Substitutions in an antibody Fv against an MSS4 homolog

The target was the guanine nucleotide exchange factor MSS4 homolog from Hymenoptera, possibly a single domain of it: MSTNIIELKKDTEGKNKDKIYCSFCPSKMLNAGAARLINMDFALPYIHSKAEDKANQSETISAYWLIEDMYTFENIGVSHTVGNVKYLACADCERGPVGWHDLSTKKSYVASCRVKYE

The starting binder was an antibody Fv: VH: QVQLVQSGAEVKKPGASVKVSCKASGYNFDQNEVNWVRQAPGQGLEWMGWILSSLEYTNYAQKVQGRVTMTADTSTSTAYMDLRSLRSDDTAVYYCARRQVFVKDRYMDVWGQGTTVTVSS VL: DIVMTQTPLSLSVTPGQPASISCKSSQSLLDSNGDTLLYWYLQKPGQPPQLLIYKASNRFSGVPDRFSGSGSGTDFTLKISRVEAEDVGIYYCMQGLKGSYTFGQGTKVEIK

The two are predicted to dock like this:
Amino acid sequence: MSTNIIELKKDTEGKNKDKIYCSFCPSKMLNAGAARLINMDFALPYIHSKAEDKANQSETISAYWLIEDMYTFENIGVSHTVGNVKYLACADCERGPVGWHDLSTKKSYVASCRVKYE
Amino acid sequence: QVQLVQSGAEVKKPGASVKVSCKASGYNFDQNEVNWVRQAPGQGLEWMGWILSSLEYTNYAQKVQGRVTMTADTSTSTAYMDLRSLRSDDTAVYYCARRQVFVKDRYMDVWGQGTTVTVSS
Amino acid sequence: DIVMTQTPLSLSVTPGQPASISCKSSQSLLDSNGDTLLYWYLQKPGQPPQLLIYKASNRFSGVPDRFSGSGSGTDFTLKISRVEAEDVGIYYCMQGLKGSYTFGQGTKVEIK
């Protein structure tokens, strides 16, 4: 989802208007109003594909939903550690990464283009 | 089948330490809390703290703050509770309990069998 | 610091008769999502605690319908419509607000 389209997904306080779901299964990750849209660059590995040669490849994503407290998630999985972050995935279908968790600040970031909206 | 199996009974002297283990099976240990709850003989349940397994974030009850360390080993799906500077009033049955935390309904639903720790001179 | 107060602390019941246990919290247990974070546990003799009721009024899977929870805010009640021999034990309420948990003192239920 492009940056312009994601701006339509936030309310006047910068929070998500819609519930946020896994792109691959019916799992609800966040209720409406649970996260704040922020602009920051962070490279995420591509979601796991049929090609093993993409396993170490990343793309830079610049729009993230910020979650201050991990207990705000209704469904999220924590996966492997890279440096000072852990990647986030769907807890139900285990596909990801859908975002990242910063171990030093305890804040979580969900990539706006890797989720579905209701 | 979800299951928590705890280590065996311990007898300790005042001033010693005890480390109780809680081995999980049948669920995603990494994504859940392990809570520790103790019960002195003839007394009620007393919450001691929790650990969020893969992140090792902890929250300890004030009464045991400074004497307790909770850890988790995700490779063996085992949580540990280490209580130091034991006193006679630490004599209790120590339970571990799972609390699912990234789900809509968050409650302590599965409990270990309990570990009796006796502190006597 | 949330204090959970149960009454009575002990209850003797004739089999087949109802029982009622009160739990009061020192502050509201309503969270920001509109859920009431009050739980009931039964500890049968020689066993670990088992969950009966979550979020004030919901029966946990496998719990008989003779158990019911009610209440809101700070005042909560567990009712057993017809006490059976297997219901003997100590009943605890627990609050789960803000990730720091507190049990009531317990209510011992015995058969007369």

All structures and binding effects were computational predictions, with nothing measured experimentally. Binder residues carry H: or L: for the heavy or light chain, target residues have no prefix, and numbering runs sequentially along each chain rather than by an antibody scheme.

The site ran from helical M70, Y71 and T72 through a loop, F73 to I76, into strand residues G77 and V78, with K86, H101 and K106 nearby. In the starting CDR-H1, H:Q31 hydrogen-bonded to the V78 backbone and H:E33 to Y71. In CDR-H2, H:L55 lay against M70 and K86, while H:Y57 reached H101 and K106. CDR-H3 covered the helix and loop through H:V101, H:F102, H:V103 and H:R106. This design was the first running best, and each trial was built on and compared with the running best of its time.

Applied to the starting design, H:L52W + H:L55V was predicted to strongly disfavor binding. H:L52 had only grazed Y71, whereas H:L55 had rested against M70 and K86. The variant could not be placed confidently on the target, so its contacts were unknown. Tryptophan may have crowded the interface, or the shorter valine may have fallen short of M70.

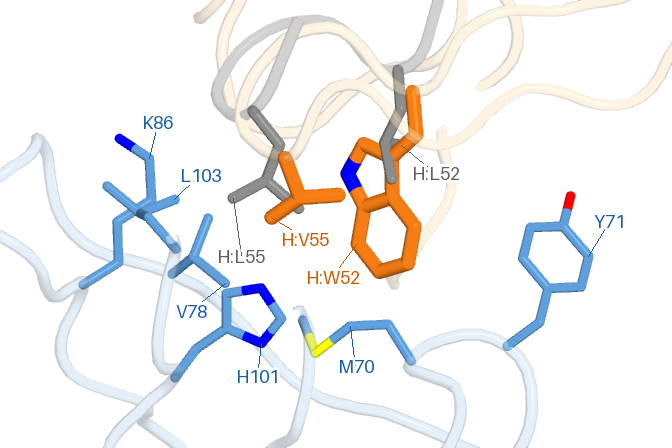
H:L52W + H:L55V near M70, Y71 and K86, with old side chains in gray, new ones in orange and target residues in blue. Dashes in these pictures mark polar contacts in a single prediction; a bond that most other predictions lack is treated as absent in the text.

H:L55I + H:F102W + H:R106F probably impaired binding severely, and no reliable pose emerged. H:F102 had nestled among M70, Y71 and I76, a hydrophobic patch where a larger ring might not fit. The trial also reshaped H:L55 beside M70 and removed the arginine that hydrogen-bonded to the Y71 and F73 backbone, so no single substitution could be blamed.

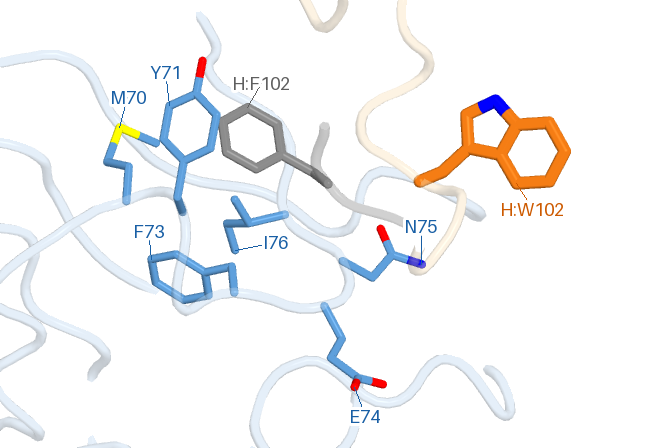
H:F102W laid onto the earlier pose, beside M70, Y71 and I76.

With H:Y57L + H:F102M, predicted affinity was greatly diminished versus the running best. Leucine could not reproduce the hydrogen bond from H:Y57 to H101, and methionine put a flexible chain where the flat ring of H:F102 had met the hydrophobic patch. Either might have mattered, but the variant's placement was too uncertain to tell.

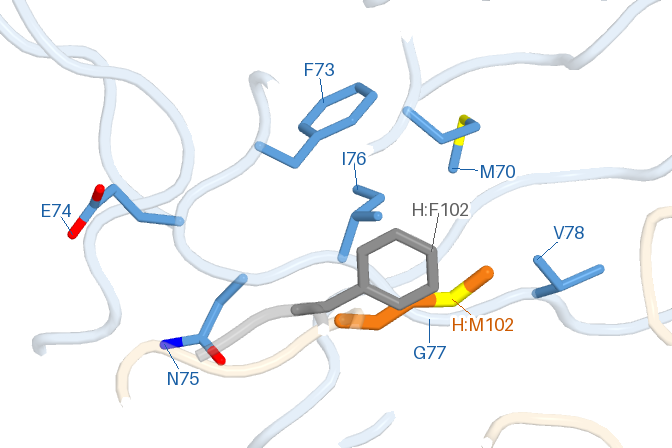
H:F102M beside M70, F73 and I76.

The H:S54Y + H:R106S variant was predicted to leave this binder far better able to bind the target. H:S54 had scarcely reached V78 and K86, and the larger tyrosine packed against both. H:S106 gave up the arginine's contacts with Y71 and F73, while H:K104 settled against E74. Added packing, a freer CDR-H3 or both may have outweighed the lost hydrogen bonds. This variant became the running best.

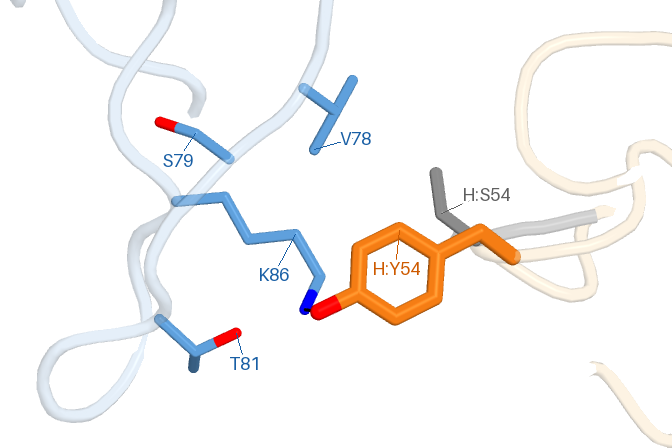
H:S54Y beside V78, T81 and K86.

Given H:Y57E + H:S106K, binding was expected to be much diminished. H:Y57 had bonded to H101 and leaned on K106, while H:S106 had made no lasting contact. Glutamate would seem a reasonable partner for K106, yet this combination gave no dependable pose. Returning a long, positive side chain to H:106 was one possible cause.

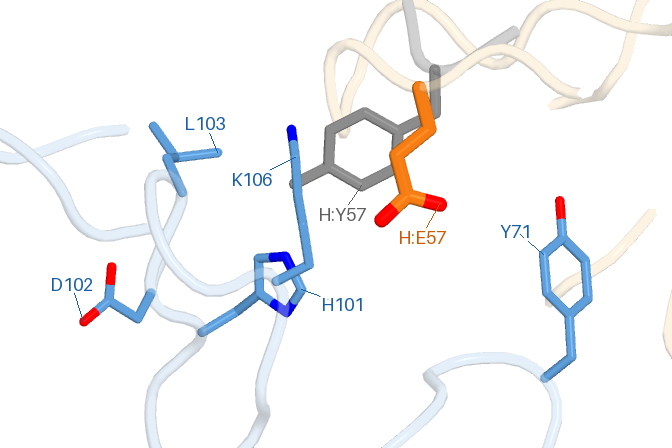
H:Y57E beside H101, L103 and K106.

H:Q31M + H:E33M likely made a far poorer binder than the running best. H:Q31 had hydrogen-bonded to the V78 backbone, and H:E33 to Y71. Methionine offers similar length but little hydrogen-bonding ability, which may explain why no convincing complex formed in the prediction.

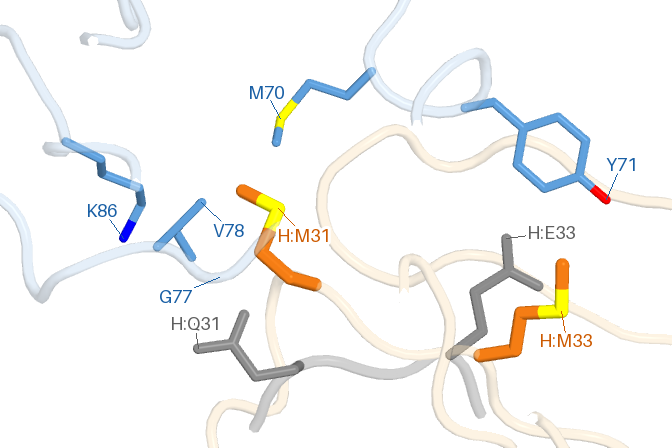
H:Q31M + H:E33M beside Y71, G77 and V78.

Applied to the running best, H:Y57S + H:V103T was computed to disfavor binding heavily, leaving the pose unresolved. H:V103 had only brushed F73 and E74, and threonine is about the same size. The likelier problem was serine, which is short for reaching H101 or K106 as tyrosine had.

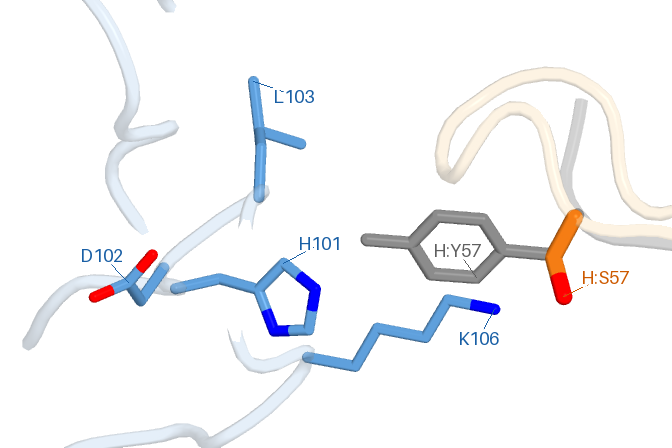
H:Y57S laid onto the earlier pose, beside H101 and K106.

H:Y54A + H:R99L + H:V103T probably impaired binding greatly. Alanine lost the tyrosine's packing and barely reached K86, H:L99 lost the arginine's light touch on Y71, and H:T103 skimmed F73 and E74 as valine had. Elsewhere, H:K104 stopped packing against E74, although L:N33 gained a hydrogen bond to the target's N31. The scattered losses apparently outweighed that gain.

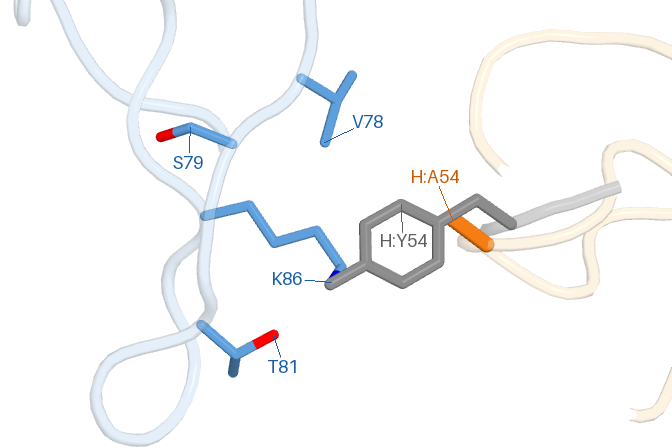
H:Y54A beside V78 and K86.

For H:E33F + H:Y54N, modelled affinity fell far below that of the running best, with no trustworthy pose. Phenylalanine could not keep the hydrogen bond from H:E33 to Y71, and asparagine offered less surface than tyrosine to V78 and K86. Either loss could have contributed.

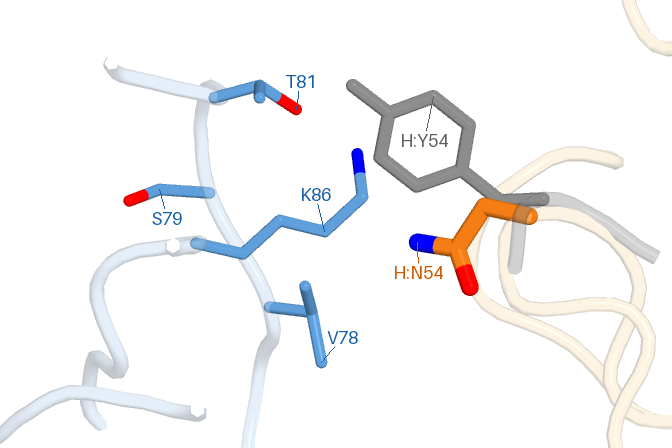
H:Y54N beside V78 and K86.

The H:Y54A + H:Y57E variant was predicted to be better able to bind the target. H:A54 packed against V78 and made a backbone hydrogen bond to K86, while H:E57 traded the bond to H101 for a salt bridge with K106. Their neighbors adjusted: H:E56 formed a salt bridge with K86, and H:L55 moved its packing from K86 to H101. H:Q31 and H:L52 eased away from G77 and Y71, respectively.

Each substitution had fared badly in other company. Together, they may have let CDR-H2 settle with its acidic side chains facing the target's lysines. The pair was carried forward in the new running best.

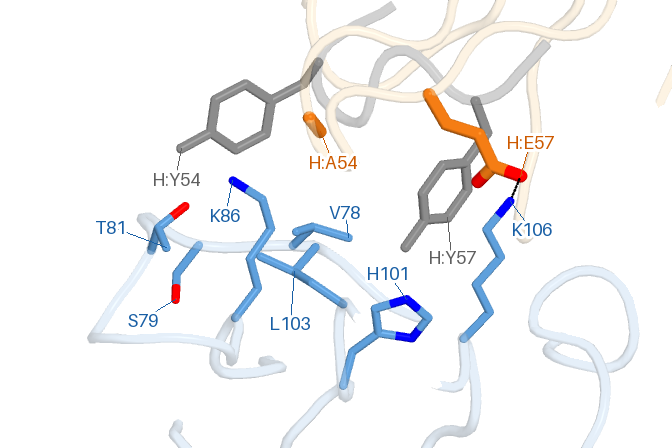
H:Y54A + H:Y57E beside V78, K86, H101 and K106.

Given H:Q100T + H:V103T + L:G96L, binding was expected to improve. Neither H:100 nor L:96 held a steady target contact before or after, and H:T103 merely added N75 to its glancing contacts with F73 and E74. Elsewhere, H:R99 now packed against Y71 and L:S32 hydrogen-bonded to T72. The substituted residues' own contacts did not explain the gain, which may have come through loop positioning. All three were kept in the running best.

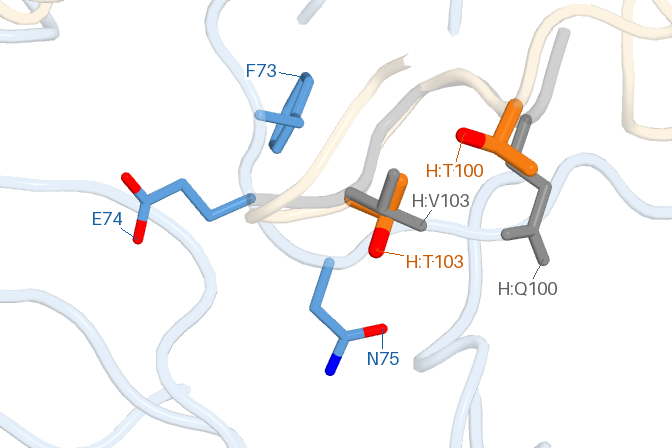
H:Q100T + H:V103T near F73, E74 and N75.

H:N28D + H:R99L + H:K104P likely gave a much poorer binder than the running best, and its placement was uncertain. H:N28 had made no steady contact, but H:R99 had pressed against Y71, and H:K104 had shared a backbone-to-backbone hydrogen bond with E74. Proline lacks an amide hydrogen and restricts the backbone, so it may have disrupted that pairing.

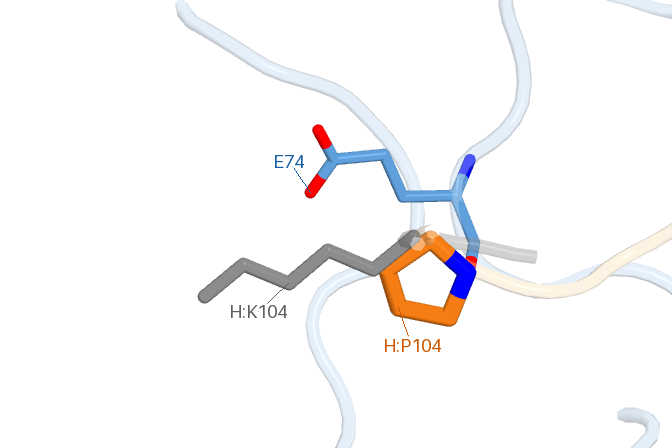
H:K104P laid onto the earlier pose, beside E74.

Applied to the running best, H:E57M + H:R99L + L:K98E was predicted to disfavor binding sharply. The pose shifted, with H:M57 lying against V82 and the K106 salt bridge gone. H:L99 lost hold of Y71, and L:E98 gained only a faint touch on T81. The packing of H:E56 on K86 and the bond from L:S32 to T72 also disappeared, suggesting that the replaced charged residues had helped orient the binder.

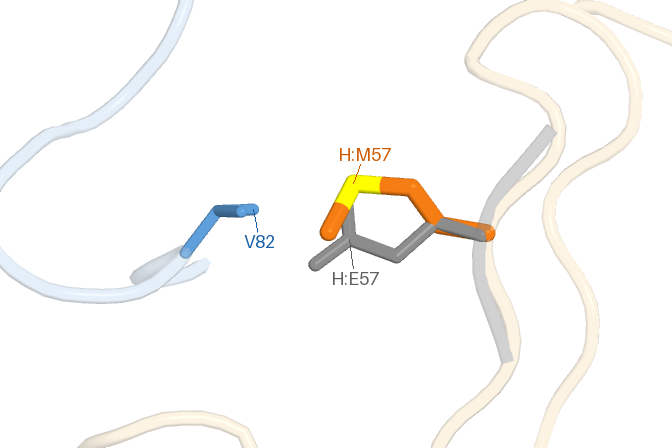
H:E57M beside V82, with the old binder laid onto the new pose.

H:L55Q + H:T103H + L:N33T probably impaired binding badly, and no clear pose was found. H:L55 had sat among M70, V78 and H101, a largely nonpolar setting that might suit glutamine poorly. L:N33 had hydrogen-bonded to N31 and the T72 backbone, partners threonine might not reach. Histidine also added bulk where H:T103 had only skirted the target loop.

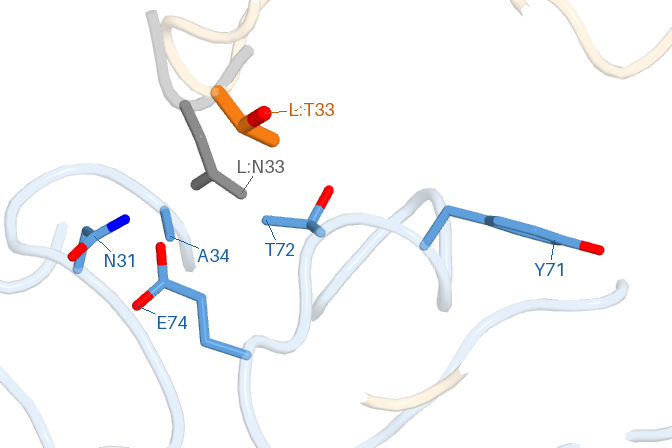
L:N33T laid onto the earlier pose, beside the target's N31 and T72.

With H:Q31N + L:D31N, predicted affinity stayed about level with the running best. H:N31 kept the hydrogen bond to the V78 backbone and packed against G77 and V78, so a shorter amide seemed sufficient. L:31 had no stable contact in either form. The contacts of H:L55 with V78 and L:S32 with T72 lapsed without evident net cost. The substitutions were not carried forward.

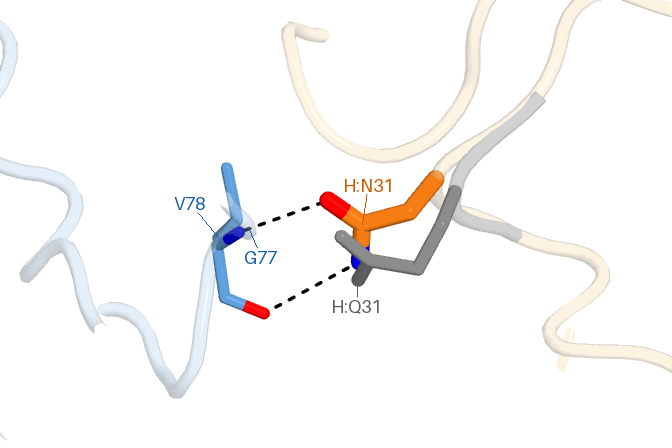
H:Q31N beside G77 and V78.

The H:L52I + H:R99K + L:Y101F variant was predicted to be far less able to bind the target. These conservative substitutions all bordered Y71. H:I52 grazed it as leucine had, H:K99 reduced the arginine's packing to a light touch, and L:F101 lost the tyrosine's marginal contact. The bond from L:S32 to T72 went too. Such modest changes only partly explained the large drop, but hinted at an exacting fit around Y71.

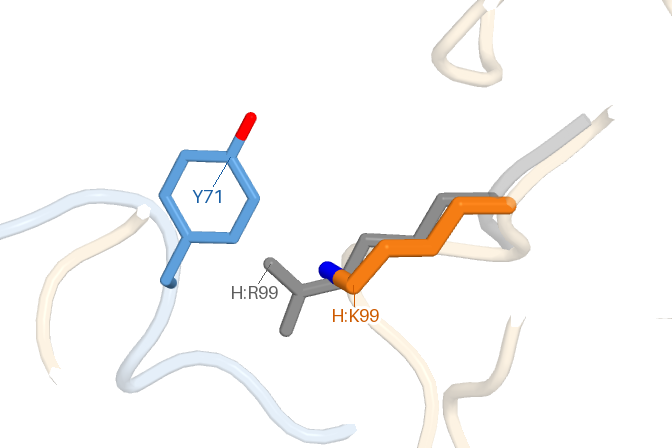
H:R99K beside Y71.

Given H:E33K + H:R99N, binding was expected to be greatly diminished, and the complex could not be modelled with confidence. Both original residues had packed against Y71, with H:E33 also hydrogen-bonding to it. Reversing one charge and removing the other plausibly disturbed the surface that received this tyrosine.

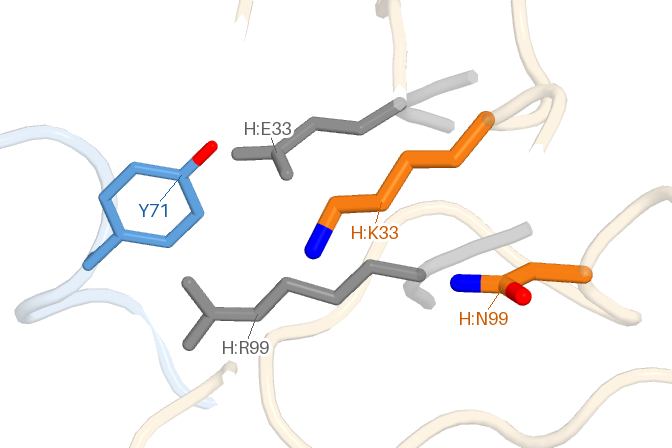
H:E33K + H:R99N beside Y71.

The best design overall differed from the start by H:S54A + H:Y57E + H:Q100T + H:V103T + H:R106S + L:G96L. It ranked far above the start in predicted binding, and its interface was modelled with confidence.

Its sequence was: VH: QVQLVQSGAEVKKPGASVKVSCKASGYNFDQNEVNWVRQAPGQGLEWMGWILSALEETNYAQKVQGRVTMTADTSTSTAYMDLRSLRSDDTAVYYCARRTVFTKDSYMDVWGQGTTVTVSS VL: DIVMTQTPLSLSVTPGQPASISCKSSQSLLDSNGDTLLYWYLQKPGQPPQLLIYKASNRFSGVPDRFSGSGSGTDFTLKISRVEAEDVGIYYCMQLLKGSYTFGQGTKVEIK

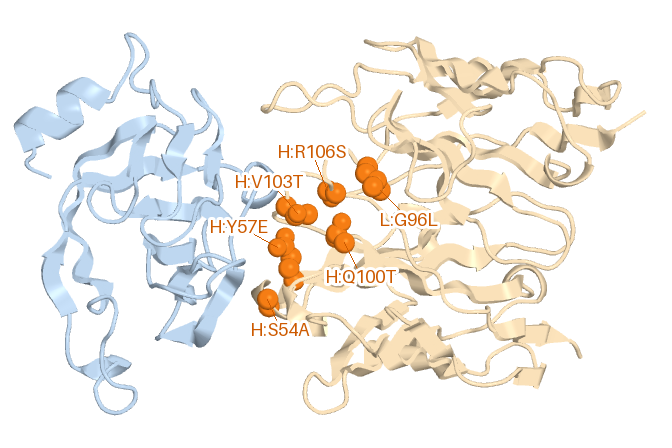
The whole final complex, with the target in pale blue, the binder in pale orange and side chains that differ from the start as orange spheres.

The predictions favored a binder that surrounded Y71 with H:E33, H:R99, H:V101 and H:F102, and that covered the nonpolar M70, I76 and V78 with phenylalanine at H:102 and leucine at H:55. They favored glutamates at H:56 and H:57 facing K86 and K106, accompanied by a small alanine at H:54. Hydrogen bonds completed the interface: an amide residue, glutamine or asparagine, at H:31 for the V78 backbone, the H:K104 backbone for E74, and small polar L:S32 and L:N33 around T72 and N31.

The predictions disfavored variants that replaced H:E33 or H:R99, even with lysine for the arginine, reshaped H:L55 or H:F102, put leucine, serine or methionine at H:57, or placed proline at H:104. Those substitutions always came with others, so each was a reason for caution rather than an isolated effect, and H:54 and H:57 in particular were best chosen together.